# Substitutions in a minibinder against an Enterococcus bacteriocin immunity protein

The target was a bacteriocin immunity protein from Enterococcus, or possibly one domain of it. Its binding site combined helical surfaces with neighbouring loops and presented hydrophobic side chains among several basic ones.

Target sequence: MSKKSDEVNTILKLTDLALNDAEIRSDQQLTYLLIEIKKEALKGKVFYDYKRELSRYVSGFSRRNHFRVPEVLLKLMAIIKTPKAWSGL

Starting minibinder, 91 residues: SLERTIRRLESVHDNFLEKLFDLLEEHGTLKAEEIAKKYSDRALSVMFSAVAAAKAAAASGSSGPSSSRIISTARSITDSLLDELREELAN

Modelled complex:
């Protein structure tokens, strides 16, 4: 029935999975952002102003990780949405 | 210098990922993620080859392709990967 509740649970699972990844955990910047995303998801929020910041942090992590992007991060990028506010002026 | 060339290649890869992430948000499905992973892995191979070419050119002096050509080749290939990704997501 509630698709929003399913999205929140998926974000919580994905952030927990990412925080258990040894290479991700060694990156303090990405770890900090993932913890913030988890805190917002625990409040029931699925849209964050962090999308551009997450993109930058994942790109930075990828550079330090031999251009690899773990699948868990791609799943997070797919489910976390930019708020509906107009961003294309 | 080799460091400057590597930073420019990193910028090419950053641009690729930014556009890949935008496509993921637009399509937002588990199938889209699986397809995007395939193209992320292909871009990894392209970047690895470009970095190797840059290191080889630096080690042998001025023989081999210039850094400008290495960078433009990497950009051309990754732009083609984004076009292929976009087409596959449309199916």
């Amino acid at each position: 029935m509630s698709k929003k509740s399913d999205e929140v649970n998926t974000i919580l699972k994905l952030t927990d999975l990412a925080l258990n990844d040894a290479e991700i955990r060694s990156d303090q910047q990405l770890t900090y952002l993932l913890i913030e995303i988890k805190k917002e998801a625990l409040k029931g929020k699925v849209f964050y102003d962090y999308k551009r910041e997450l993109s930058r942090y994942v790109s930075g992590f990828s550079r330090r990780n031999h251009f690899r992007v773990p699948e868990v991060l791609l799943k997070l990028m797919a489910i976390i949405k930019t708020p509906k506010a107009w961003s294309g002026l | 210098s080799l460091e400057r060339t590597i930073r420019r290649l990193e910028s090419v890869h950053d641009n690729f990922l930014e556009k890949l992430f935008d496509l993921l948000e637009e399509h937002g499905t588990l199938k889209a993620e699986e397809i995007a992973k395939k193209y992320s892995d292909r871009a990894l191979s392209v970047m690895f080859s470009a970095v190797a070419a840059a290191k080889a050119a630096a080690a042998s002096g001025s023989s081999g392709p210039s850094s400008s050509r290495i960078i433009s080749t990497a950009r051309s290939i990754t732009d083609s990967l984004l076009d292929e990704l976009r087409e596959e997501l449309a199916n």

In the starting model, binder helix 1 placed Glu10 and Asp14 beside target Arg63, and Phe21 against target Ser55, Val58, Leu74 and Met77. Binder helix 2 ran from target Lys75 to the loop carrying target Phe67.

All structures and effects on binding described here came from computation rather than experiment. Each mutant was built on, and compared with, the working design, meaning the best variant up to that point.

## 1. Phe48→Gln

With Phe48→Gln, the mutant was predicted to far outperform the starting design as a binder. Phe48, in helix 2, had made no steady contact with the target, whereas glutamine formed a hydrogen bond to the backbone of target His66. An amide can pair with exposed loop backbone as a phenyl ring cannot, which probably explained the gain. Gln48 was carried forward.

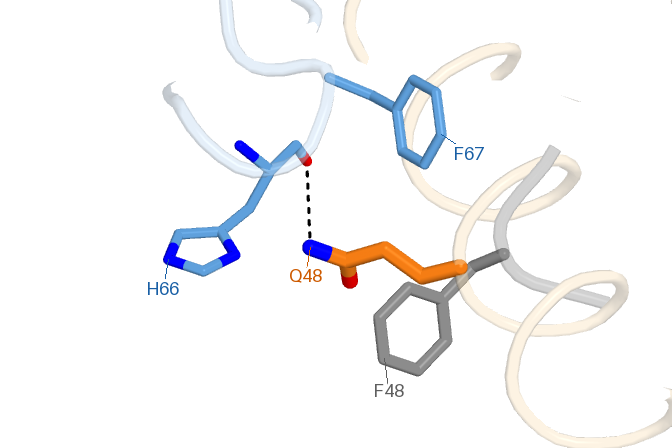
Phe48→Gln is shown with the old side chain in gray, the new one in orange, and target His66 and Phe67 in blue. Dashes in these pictures mark polar contacts in a single prediction; the text follows the consensus of the predictions, so the two can differ.

## 2. Leu30→Tyr

The substitution Leu30→Tyr was made in helix 2, and predicted binding was essentially unchanged. Leucine had rested against target Lys75, while tyrosine found no lasting partner. That contact therefore seemed dispensable, but with nothing gained, Leu30 stayed.

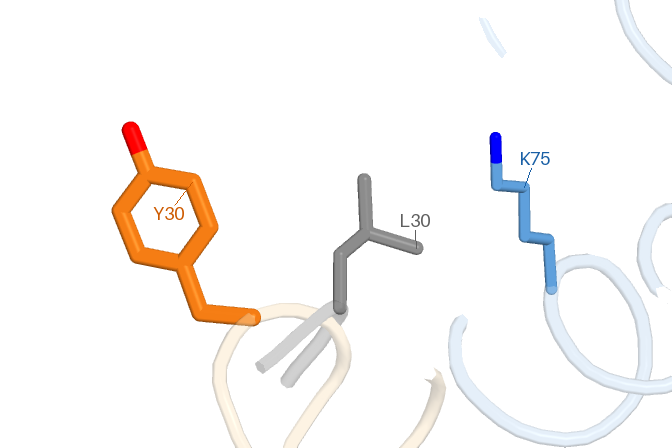
Leu30→Tyr is shown with target Lys75.

## 3. Gly28→Tyr

When Gly28→Tyr was introduced, modelled recognition of the target deteriorated. Gly28, in the loop between helices 1 and 2, had only grazed target Ala78 and Lys81. Tyrosine lay against both, and binder Glu33 moved away from the like-charged target Glu71. These apparently helpful changes did not explain the decline, although the turn may have needed glycine's backbone freedom. Gly28 was retained.

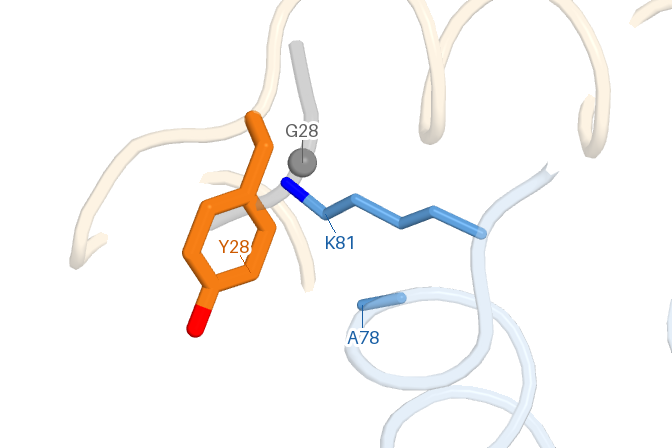
Gly28→Tyr is shown with target Ala78 and Lys81.

## 4. Asp41→Lys and Met47→Phe

The mutant combining Asp41→Lys and Met47→Phe, both in helix 2, showed neither gain nor loss in predicted binding. Position 41 had no steady target contact in either form, and phenylalanine met target Phe67 as methionine had. Binder His13 gained a hydrogen bond to target Ser62, while binder Lys37 lost one to the backbone of target Val69. Neither substitution was kept.

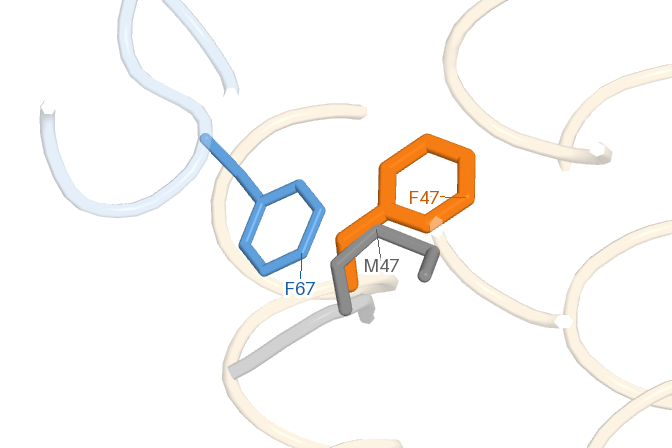
Met47→Phe is shown with target Phe67.

## 5. His13→Phe

For His13→Phe, in helix 1, the computed effect on binding was unfavorable. Histidine had touched target Phe67, and phenylalanine extended this contact to target Ser62 and Arg63, although binder Glu10 lost its own contact with Phe67. A wholly nonpolar ring may have been a poor match for this partly polar patch, despite covering more of it. His13 remained in the working design.

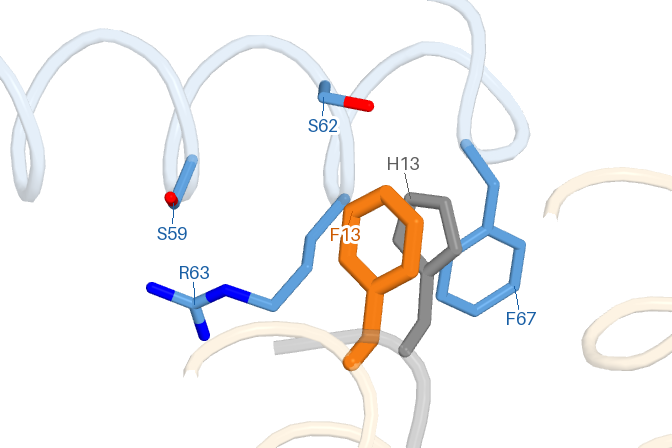
His13→Phe is shown with target Ser59, Ser62, Arg63 and Phe67.

## 6. His13→Val and Gly28→Met

Against a mutant carrying His13→Val and Gly28→Met, the working design was predicted to be by far the better binder. The mutant could not be placed reliably on the target, so its contacts could not be interpreted. A short, branched residue facing target Phe67 and the loss of the loop glycine were both plausible liabilities, but their effects could not be separated. Both substitutions were dropped.

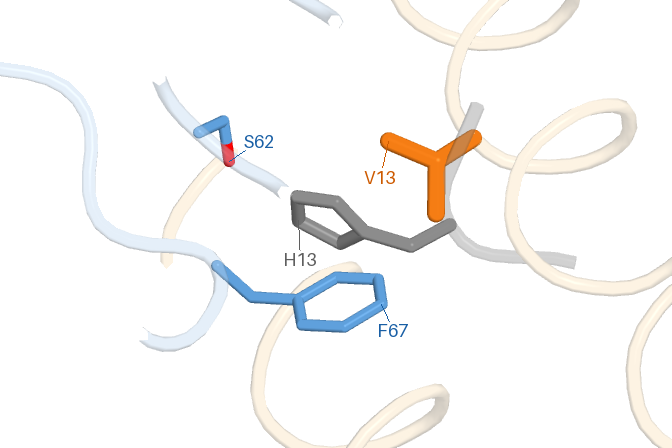
His13→Val is shown with target Ser62 and Phe67.

## 7. Leu24→Trp

Helix 1 received Leu24→Trp, and the outcome was a large decline in predicted binding. Leucine had sat against target Ala78, and tryptophan reached target Leu74 and Met77 as well. On helix 2, binder Glu33 shifted from target Glu71 and Leu74 to Ala78, and binder Lys37 lost its bond to target Val69. The bulky indole probably disturbed how the two helices sat together on the target. Leu24 was retained.

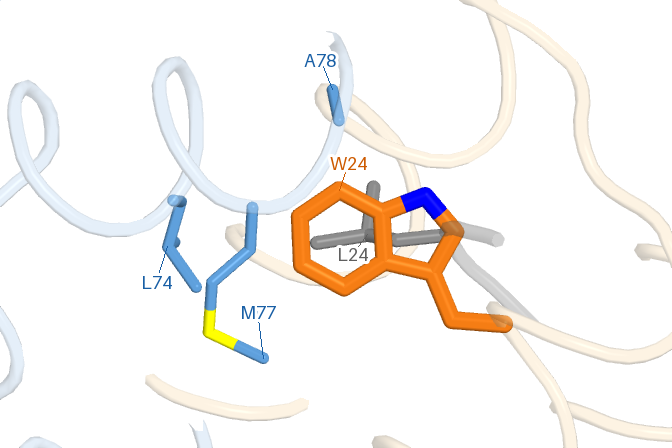
Leu24→Trp is shown with target Leu74, Met77 and Ala78.

## 8. Asp14→Gln

Once Asp14→Gln was made in helix 1, recognition of the target was expected to worsen. Aspartate had formed a salt bridge with target Arg63, whereas neutral glutamine lay against target Ser59 instead. The bond from binder Lys37 to target Val69 also disappeared, but mutant 4 had tolerated that loss, making the missing charge pair the likelier cause. Asp14 was kept.

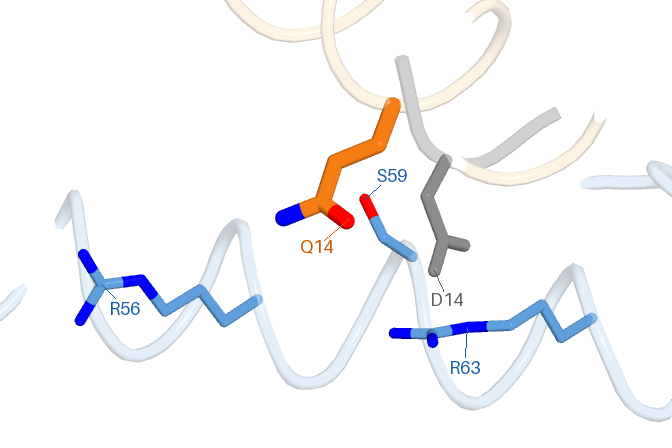
Asp14→Gln is shown with target Arg56, Ser59 and Arg63.

## 9. Leu20→Tyr

The Leu20→Tyr mutant was predicted to bind less well and was dropped. Leu20, in helix 1, had scarcely reached target Leu74, and tyrosine made fuller contact with it. The changes elsewhere matched those in the neutral mutant 4, so the contacts offered no clear explanation. The larger, more polar side chain may have fitted poorly beside the target leucine.

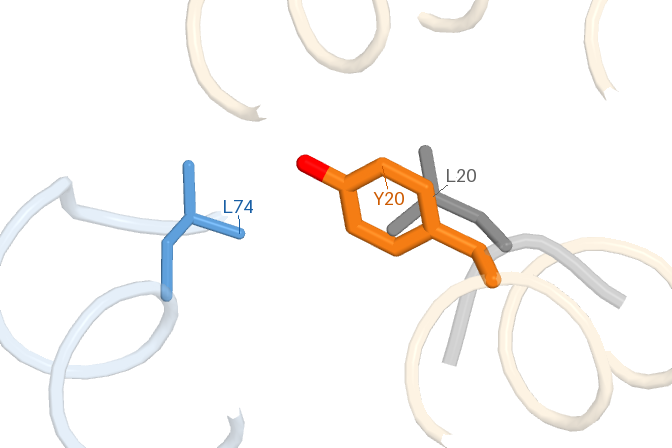
Leu20→Tyr is shown with target Leu74.

## 10. Met47→Val

For Met47→Val, the computed effect on binding was negligible. Valine preserved the contact with target Phe67, which binder Gln48 now also touched, and binder His13 gained contacts with target Ser62 and Arg63. Together with mutant 4, this suggested that position 47 accepted hydrophobic side chains of quite different shapes. Met47 stayed.

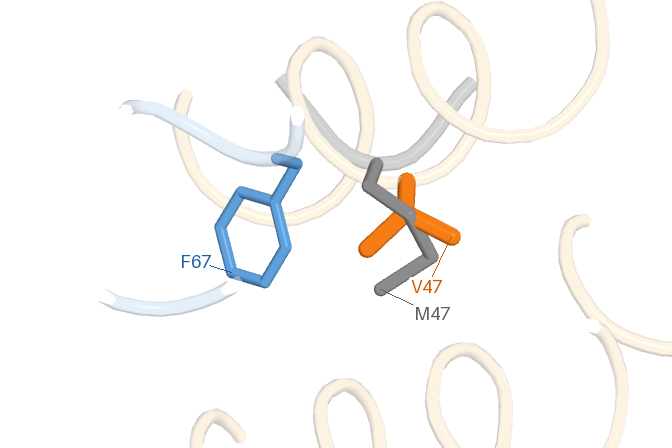
Met47→Val is shown with target Phe67.

## 11. Glu25→Gln

With Glu25→Gln in helix 1, the mutant roughly matched the working design in predicted binding. A hydrogen bond to target Thr82 gave way to contact with target Lys51, which also formed a salt bridge with binder Asp22. The new interactions may have offset the lost one. Glu25 was retained.

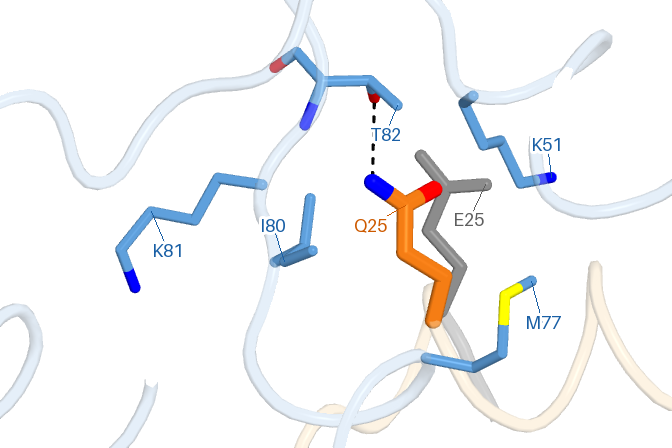
Glu25→Gln is shown with target Lys51, Met77, Ile80, Lys81 and Thr82.

## 12. Glu10→Arg and Thr29→Ala

Two substitutions were made, Glu10→Arg in helix 1 and Thr29→Ala in the following loop, and predicted binding fell sharply. Arginine still touched target Arg63 and Phe67, but binder Asp14 lost its packing against Arg63. Alanine gave up threonine's marginal contact with target Ala78. Repulsion between the two arginines was a plausible cause, although neither substitution was tested alone. Both were discarded.

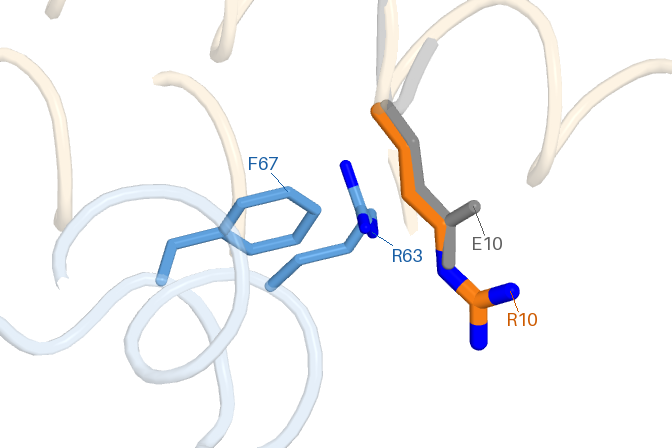
Glu10→Arg is shown with target Arg63 and Phe67.

## 13. Leu44→Ala

When Leu44→Ala was introduced in helix 2, modelled recognition improved. Alanine kept both of leucine's partners, target Phe67 and Arg68. Binder His13 gained a hydrogen bond to target Ser62, but that bond had appeared in earlier mutants without a net benefit. The smaller side chain may have let the helix settle more easily against the target loop. Ala44 was carried forward.

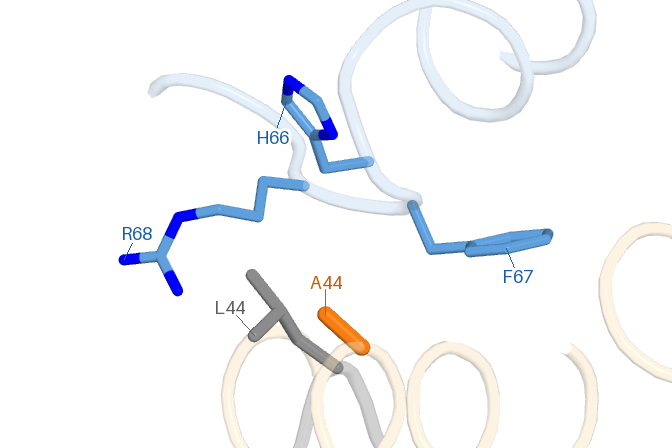
Leu44→Ala is shown with target His66, Phe67 and Arg68.

## 14. Glu10→Asp and His13→Asn

The mutant with Glu10→Asp and His13→Asn brought no appreciable gain or loss in predicted binding. The shorter Asp10 kept a negative charge beside target Arg63 but no longer reached target Phe67. Asn13 reproduced histidine's hydrogen bond to target Ser62 and its contact with Phe67. Conserving charge and hydrogen bonding apparently sufficed, and the working design was left as it was.

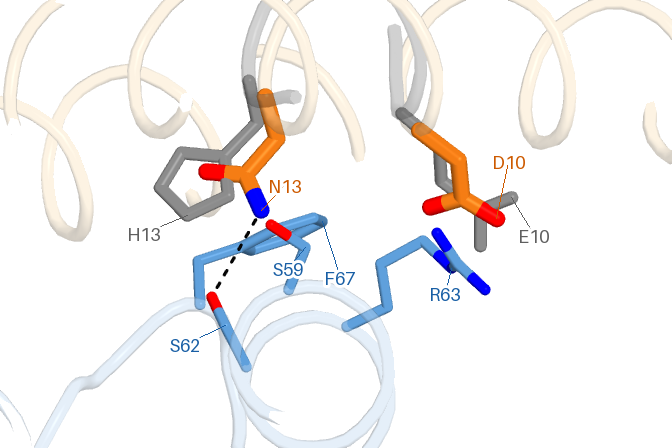
His13→Asn and Glu10→Asp are shown with target Ser59, Ser62, Arg63 and Phe67.

## 15. His13→Tyr and Glu33→Ala

For His13→Tyr with Glu33→Ala, the computed effect on binding was favorable. Tyrosine covered target Ser62, Arg63 and Phe67, as phenylalanine had in mutant 5, but it also hydrogen-bonded to Ser62 and to the Phe67 backbone. In helix 2, Ala33 removed a negative charge near target Glu71 and nestled against target Leu74 and Lys75.

Binder Leu24 and Leu30 gained contacts with target Met77 and Ile79, respectively, while binder Leu17 lost contact with target Val69 and binder Glu25 lost a backbone hydrogen bond to target Lys81. The added bonding, the relief of repulsion or both could have produced the gain. The two substitutions were carried forward together.

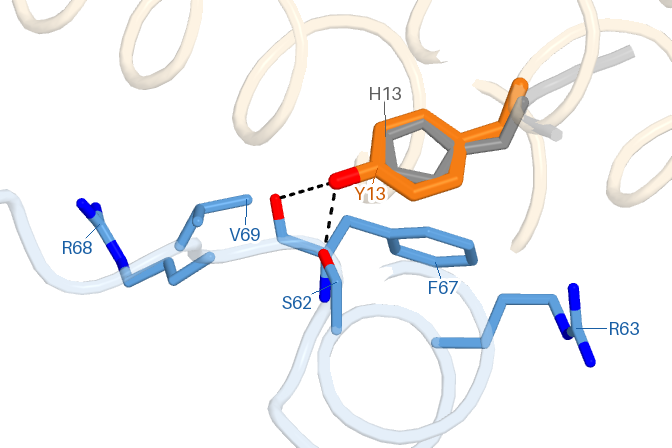
His13→Tyr is shown with target Ser62, Arg63, Phe67, Arg68 and Val69.

## 16. Tyr13→Trp and Arg75→Ser

With Tyr13→Trp and Arg75→Ser, the mutant was predicted to bind about as well as the working design. Tryptophan kept the hydrogen bond to target Ser62 and the packing against target Phe67, but lost the backbone bond and the contact with target Arg63. Binder Leu17 regained contact with target Val69, perhaps in compensation. Binder position 75, in helix 3, had no steady partner on the target before or after. Neither substitution was adopted.

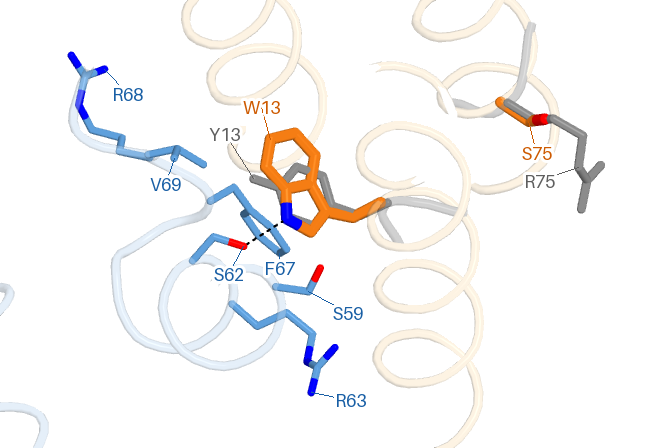
Tyr13→Trp and Arg75→Ser are shown with target Ser59, Ser62, Arg63, Phe67, Arg68 and Val69.

## The final design and the target's preferences

The best design was mutant 15, which carried His13→Tyr, Glu33→Ala, Leu44→Ala and Phe48→Gln. It was predicted to bind far better than the starting design, and its interface was modelled with confidence.

Final sequence: SLERTIRRLESVYDNFLEKLFDLLEEHGTLKAAEIAKKYSDRAASVMQSAVAAAKAAAASGSSGPSSSRIISTARSITDSLLDELREELAN

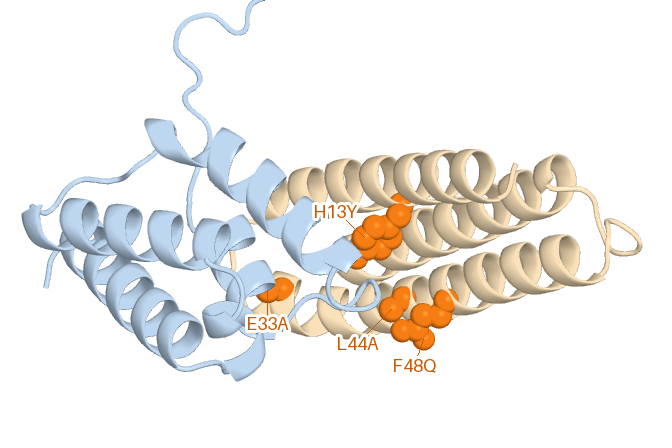
The whole final complex is shown with the target in pale blue, the binder in pale orange, and the side chains that differ from the start as orange spheres.

The predictions favored a binder that surrounded target Phe67 while hydrogen-bonding to the backbone of its loop. On the binder, this meant glutamine at 48, a small residue at 44 and any of several hydrophobic residues at 47. Position 13 fared best with side chains able to donate a hydrogen bond, notably tyrosine or tryptophan in designs that also had alanine at 33, which left no like charge at that position beside target Glu71.

Near target Arg63, the models favored aspartate at binder position 14 and accepted either acidic residue at 10. Binder Phe21, which was never varied, and Leu24 covered the hydrophobic surface around target Met77, while binder position 25 accepted glutamate or glutamine.

The predictions argued against phenylalanine at binder position 13, tyrosine at 20 and tryptophan at 24, against bulky replacements for Gly28 and, less certainly, against a positive charge at 10. Larger side chains often touched more of the target yet lowered predicted binding, so matching the site's charge, polarity and available space appeared to matter more than adding contact.